Biochemist: Which surface does this nanobody cover? Its target is a LAGLIDADG homing endonuclease domain-containing protein from Candidatus Pacearchaeota.

Target: MKLKPSAKMKRRYLLIRGGKKDIENAILDYIGILGWANSSPYFVGQKGKEWILAVNRKELDRVKASFAVYPEKIEVIKVSGTLRGIK

Starting binder: QVQLVESGGALVQPGGSLRLSCAASGFTSSTRLMRWYRQAPGKEREWVAGINIRNGKISYEDSVKGRFTISRDDARNTVYLQMNSLKPEDTAVYYCAKIDAITPAYVETYWGQGTQVTVSS

In silico complex, binder last:
């Protein structure tokens, strides 16, 4: 079987003020395990009190909505298409 | 037409208590979160406490933990903020907010008019 040309996965990087567990719980509470898999969140690193989270671009709005409806304040400081734009 | 009405704000001495109420015209199937915010003169509005309508999860801003308690009465479509051990730093206009998920990717926030809390000798 021939491999298809890989589609570029497009990511967005979020700089987020909030606890790591709160960020994870917010996503899971709102969009569930399937939503987690689809958004493919990955913690790239930390900058002070802020986390850098990479997510699938197609799911960015759902991830942001997850934070908006979480009881603990989770603040998205910056969003960028590149990791350099975040750091 | 969503309506939120805060009440219970008053002048109180340090160490005192107040209970704020936020009456909503109704929680819909879209409603996910109720929050209290406050805004002191010359400062930005800050969150205070939140309650998830679906699962009951509650969170507080650090400076109010142990002193403030958020709760709800579903029969009256009302959210409360019990404020104990009040400090002058708690002086602010308190707002409730209702956060609805209109779609999985789009949320809408509705605000009340605010109620003034003043903690002063």
């Amino acid at each position: 079987m021939k491999l298809k040309p890989s589609a570029k996965m497009k990511r967005r990087y979020l700089l987020i003020r909030g606890g790591k567990k709160d960020i994870e719980n917010a996503i899971l509470d709102y969009i569930g395990i399937l939503g987690w898999a689809n958004s493919s969140p990955y913690f790239v690193g930390q900058k002070g009190k802020e986390w850098i989270l990479a997510v699938n671009r197609k799911e960015l709005d759902r991830v942001k909505a997850s934070f908006a409806v979480y009881p603990e304040k989770i603040e998205v400081i910056k969003v960028s298409g590149t990791l350099r734009g975040i750091k | 037409q969503v309506q939120l009405v805060e009440s219970g704000g008053a002048l109180v001495q340090p160490g005192g208590s107040l209970r704020l109420s936020c009456a909503a015209s109704g929680f819909t199937s879209s409603t996910r979160l109720m929050r209290w915010y406050r805004q002191a003169p010359g400062k930005e509005r800050e969150w205070v406490a939140g309650i998830n309508i679906r699962n009951g999860k509650i969170s507080y801003e650090d400076s109010v933990k142990g002193r403030f308690t958020i709760s709800r009465d579903d029969a009256r479509n009302t959210v409360y903020l019990q404020m104990n051990s009040l400090k002058p730093e708690d002086t602010a206009v308190y707002y409730c907010a209702k956060i609805d998920a209109i779609t999985p990717a789009y949320v809408e926030t509705y605000w009340g008019q605010g109620t003034q809390v003043t903690v002063s000798s």

Structural biologist: It covers helical target residues around Tyr30 and from Asp61 to Val69, plus the loop from Tyr70 to Lys73. Numbering is sequential along each chain. All structures and outcomes here are computed, not measured.

Biochemist: How would the binder fare with I58K?

Structural biologist: Likely on par with the reference, meaning the best design so far, which stays unchanged. Binder Ile58 in CDR2 only grazes target Pro71, and lysine finds no steady partner.

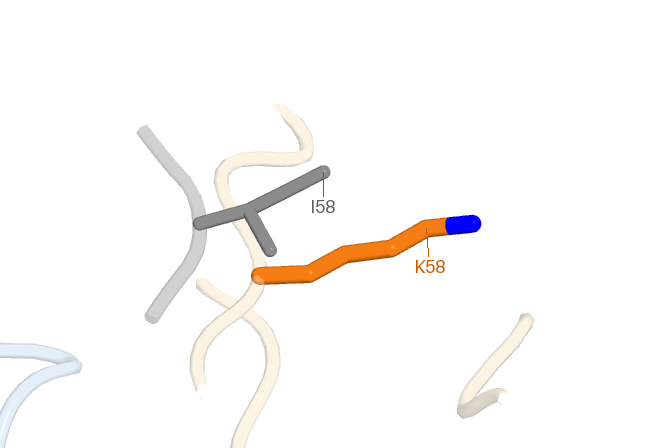
I58K, with no target residue near enough to draw; close-ups show old side chains gray, new ones orange and target residues blue. Throughout, dashed lines are the polar contacts of just the one model drawn; the text follows the consensus of the predictions, so the two can differ.

Biochemist: Does R35S/V107T damage the interface?

Structural biologist: Yes, binding likely suffers badly. Binder Arg35 in CDR1 hydrogen-bonds to the backbone of target Tyr70 and Glu72, while Val107 in CDR3 rests on target Ala65 and Ala68. The variant cannot be placed reliably; serine's short reach or threonine's polarity could be responsible.

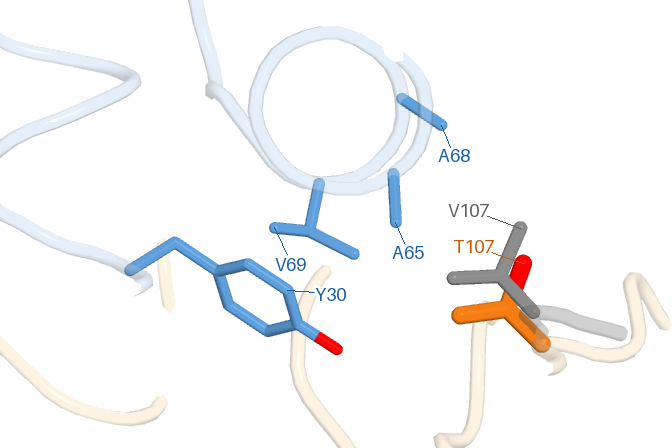
V107T, overlaid on the reference pose, with target Tyr30, Ala65, Ala68 and Val69.

Biochemist: What does R32H/I51T do to affinity?

Structural biologist: Predicted affinity falls sharply. Binder Arg32 in CDR1 lies against target Tyr30 and Val69, whereas Ile51 in CDR2 hardly reaches target Pro71. No convincing pose emerges, perhaps because histidine lacks arginine's reach or threonine unsettles CDR2.

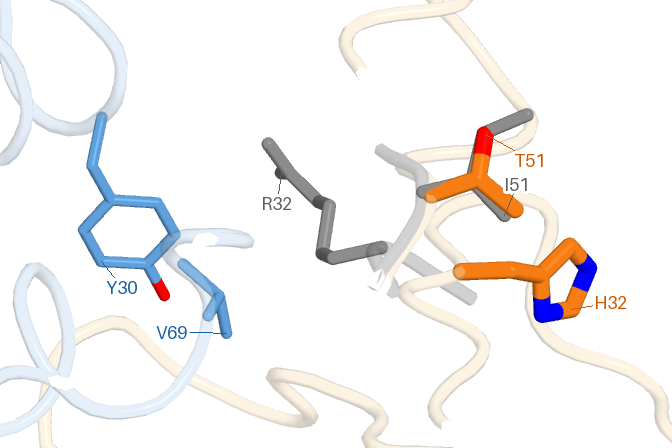
R32H/I51T, overlaid on the reference pose, with target Tyr30 and Val69.

Biochemist: Would S59L be a step backward?

Structural biologist: Yes, predicted binding worsens. Binder Ser59 in CDR2 touches target Pro71 and Glu72, hydrogen-bonding to the latter's backbone. Leucine has no hydroxyl for that bond, which may explain why the pose becomes uncertain.

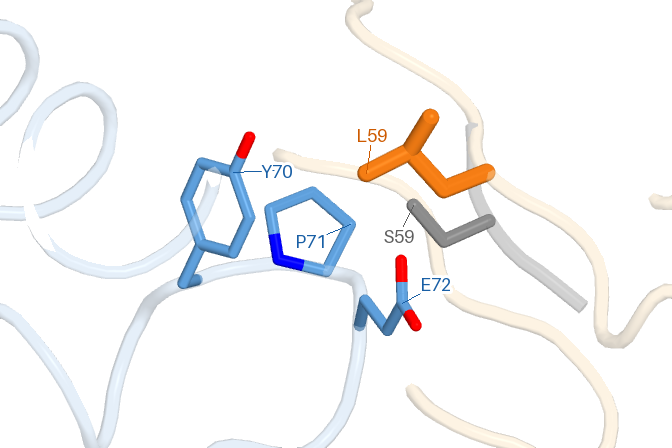
S59L beside target Tyr70, Pro71 and Glu72.

Biochemist: How would L33V/A105K compare?

Structural biologist: Likely better, and it becomes the reference. In CDR1, Leu33 spans target Val69, Tyr70 and Pro71, while valine keeps only Val69. In CDR3, lysine retains alanine's contact with target Asp61 and adds a salt bridge. Binder Arg35 trades its bond to target Glu72 for backbone bonds to Ala68 and Pro71. This step alone cannot apportion credit.

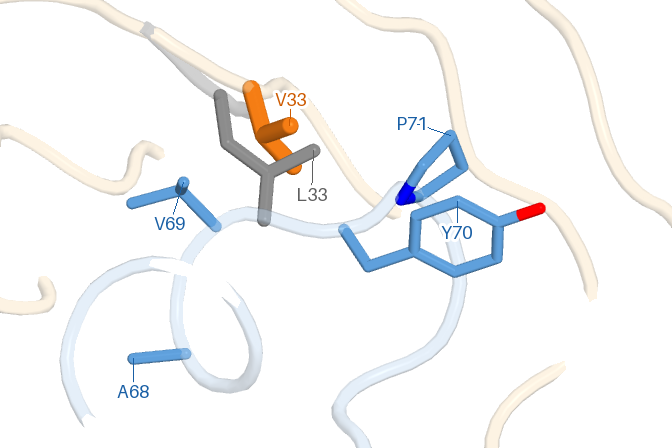
L33V beside target Ala68 through Pro71.

Biochemist: Does S59M/P104N harm the interface?

Structural biologist: Yes, binding likely suffers. Binder Ser59 now only brushes target Pro71, and methionine covers Tyr70 through Glu72. But Pro104 in CDR3 sits against target Asp61 and Arg62, and asparagine keeps only Arg62. Binder Lys105 loses its salt bridge too, so these losses may outweigh the added packing.

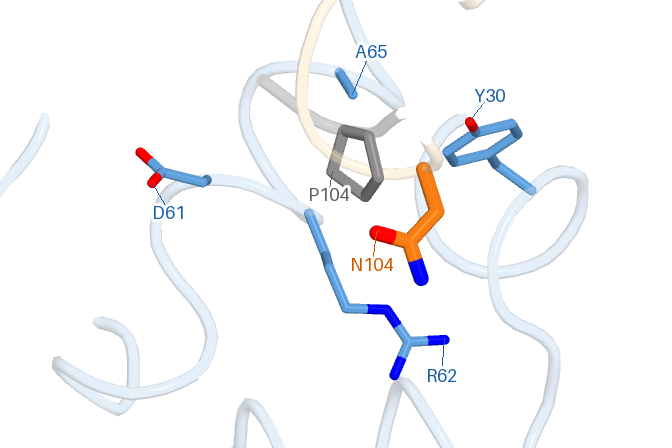
P104N with target Tyr30, Asp61, Arg62 and Ala65.

Biochemist: How does R32D/V107A affect affinity?

Structural biologist: It is predicted to drop steeply, leaving no dependable pose. Aspartate reverses the charge and shortens the side chain lying on target Tyr30 and Val69, while alanine trims the one on target Ala65. Either could matter.

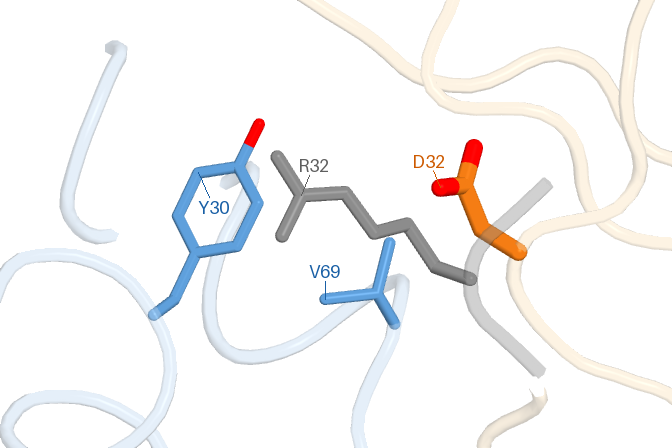
R32D beside target Tyr30 and Val69.

Biochemist: Would R35W set the binder back?

Structural biologist: Yes, modelled binding worsens greatly. Binder Arg35 bonds to the backbone of target Ala68, Tyr70 and Pro71. The variant has no trustworthy placement, probably because a rigid indole cannot reproduce that spread of hydrogen bonds.

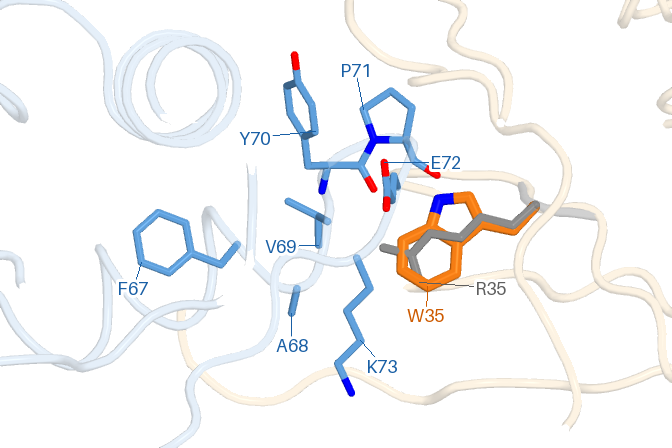
R35W, overlaid on the reference pose, with target Phe67 through Lys73.

Biochemist: Were the binder to carry S59D, how would it fare?

Structural biologist: Likely far worse, with an uncertain pose. Serine merely skims target Pro71, so lost contacts explain little. Aspartate may be repelled by nearby target Glu72.

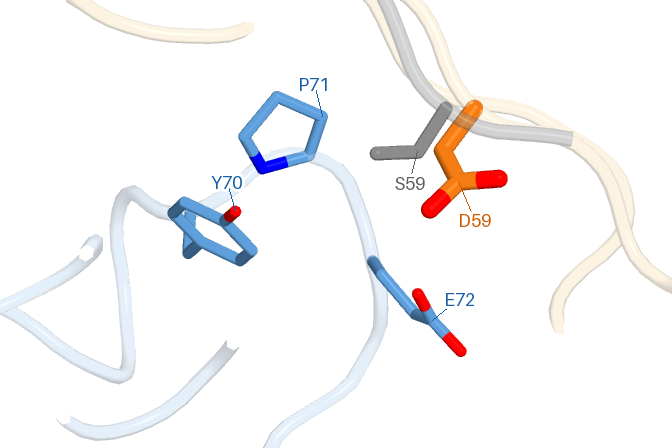
S59D beside target Tyr70, Pro71 and Glu72.

Biochemist: Does V33L damage the interface?

Structural biologist: Yes, binding likely suffers severely. Leucine regains target Tyr70 and Pro71, but binder Arg35 loses its bonds to target Ala68 and Pro71. With binder Lys105 retained, this reversal isolates valine's value here: the smaller side chain apparently lets the arginine settle against the loop.

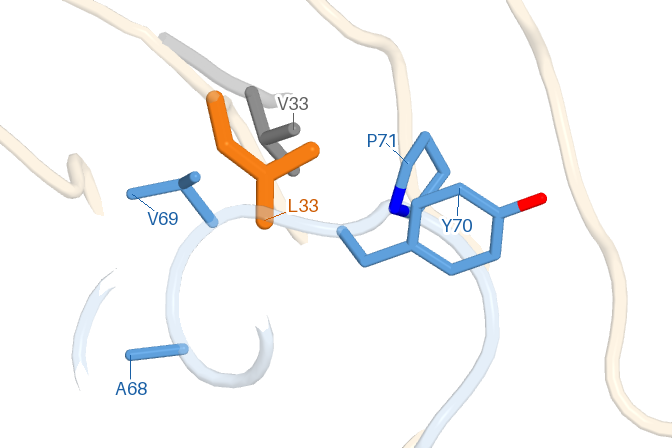
V33L beside target Ala68 through Pro71.

Biochemist: What is the effect of R32M/R35I on affinity?

Structural biologist: Computed affinity plunges, and no clear pose remains. Methionine might still cover target Tyr30 and Val69, but isoleucine's side chain cannot hydrogen-bond to the target loop. The effects cannot be separated.

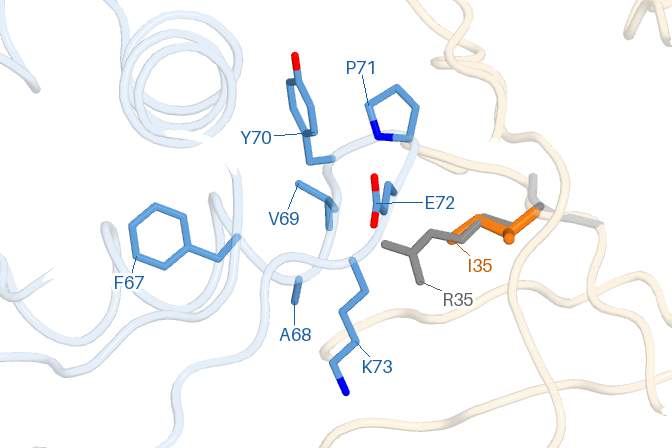
R35I, overlaid on the reference pose, with target Phe67 through Lys73.

Biochemist: Would S59L be a step backward on this reference?

Structural biologist: No, a predicted step forward, and the new reference. Leucine rests on target Tyr70 and Pro71. Unlike in the starting design, serine here has no bond to target Glu72 to lose, so the nonpolar packing plausibly comes cheaply.

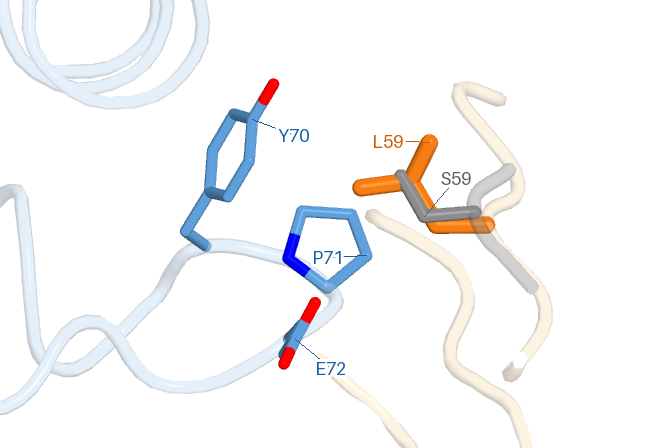
S59L with target Tyr70, Pro71 and Glu72.

Biochemist: How would R35Y/P104I fare?

Structural biologist: Likely far worse, without a reliable placement. Tyrosine probably cannot match arginine's bonds to the target backbone, and isoleucine replaces the rigid proline against target Asp61 and Arg62. Both may contribute.

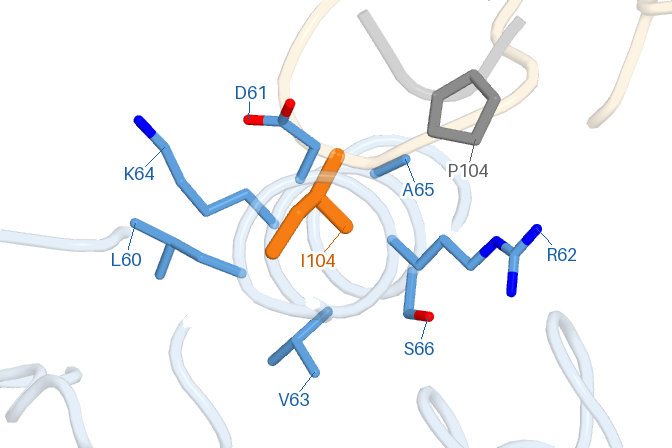
P104I, overlaid on the reference pose, with target Leu60 through Ser66.

Biochemist: Does N52W/N55H hurt the interface?

Structural biologist: Yes, binding likely suffers heavily. In CDR2, Asn52 only grazes target Val69 and Pro71, and binder Asn55 scarcely meets target Asp29. Such slight contacts do not explain the unresolved pose, though the bulkier ring side chains may crowd the interface.

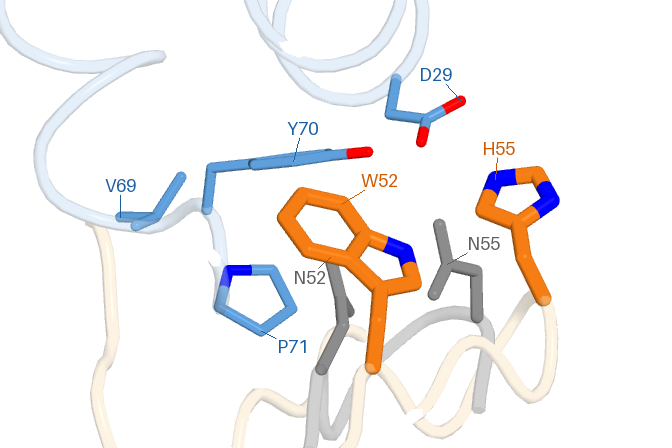
N52W/N55H with target Asp29, Val69, Tyr70 and Pro71.

Biochemist: What does R35L do to affinity?

Structural biologist: Expected affinity decreases greatly, with no credible pose. Leucine offers no side-chain donors to the backbone of target Ala68, Tyr70 and Pro71, suggesting that packing alone cannot replace arginine.

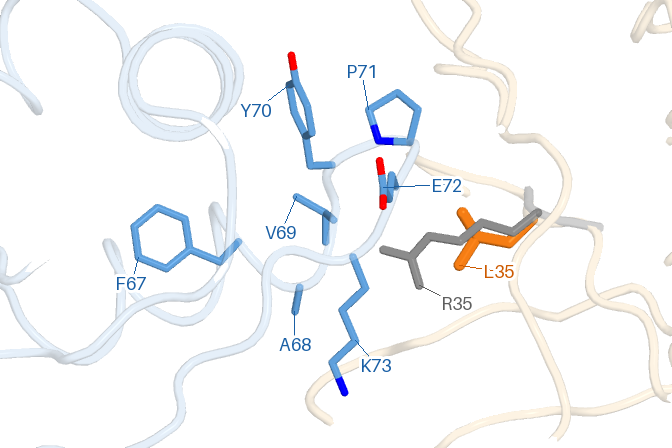
R35L, overlaid on the reference pose, with target Phe67 through Lys73.

Biochemist: Would A101D/P104S be a setback?

Structural biologist: Yes, predicted binding worsens greatly. In CDR3, Ala101 hardly meets target Tyr30, whereas aspartate touches and hydrogen-bonds to it. Serine, however, largely gives up proline's contacts with target Asp61 and Arg62. That loss, or partly burying a charge, may outweigh the new bond.

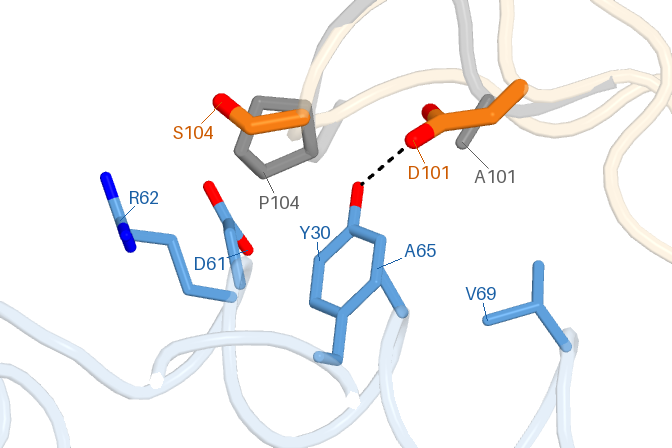
A101D/P104S with target Tyr30, Asp61, Arg62, Ala65 and Val69.

Biochemist: Which design is best overall?

Structural biologist: L33V/S59L/A105K, predicted to be far better than the start, with moderate confidence in its interface.

Final binder: QVQLVESGGALVQPGGSLRLSCAASGFTSSTRVMRWYRQAPGKEREWVAGINIRNGKILYEDSVKGRFTISRDDARNTVYLQMNSLKPEDTAVYYCAKIDAITPKYVETYWGQGTQVTVSS

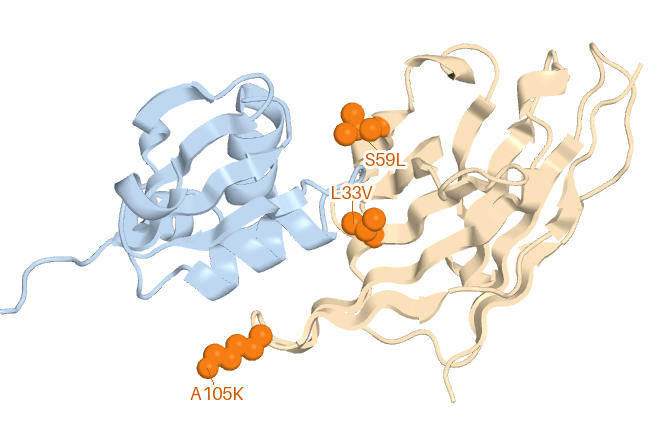
The final complex, target pale blue and binder pale orange, with changed side chains as orange spheres.

Biochemist: What does this target want from a binder?

Structural biologist: The predictions favor binder Arg35 bonding to the backbone of target Ala68, Tyr70 and Pro71, with compact binder Val33 nearby. Nonpolar binder Leu59 suits target Tyr70 and Pro71 once L33V/A105K is present. On evidence from paired edits only, they also favor binder Arg32 on target Tyr30 and Val69, binder Pro104 and Lys105 against target Asp61, and binder Val107 on target Ala65; the Lys105 salt bridge is absent from the final model. They disfavor replacing binder Arg35, restoring leucine at 33, aspartate at 59, and bulky rings at 52 and 55 together.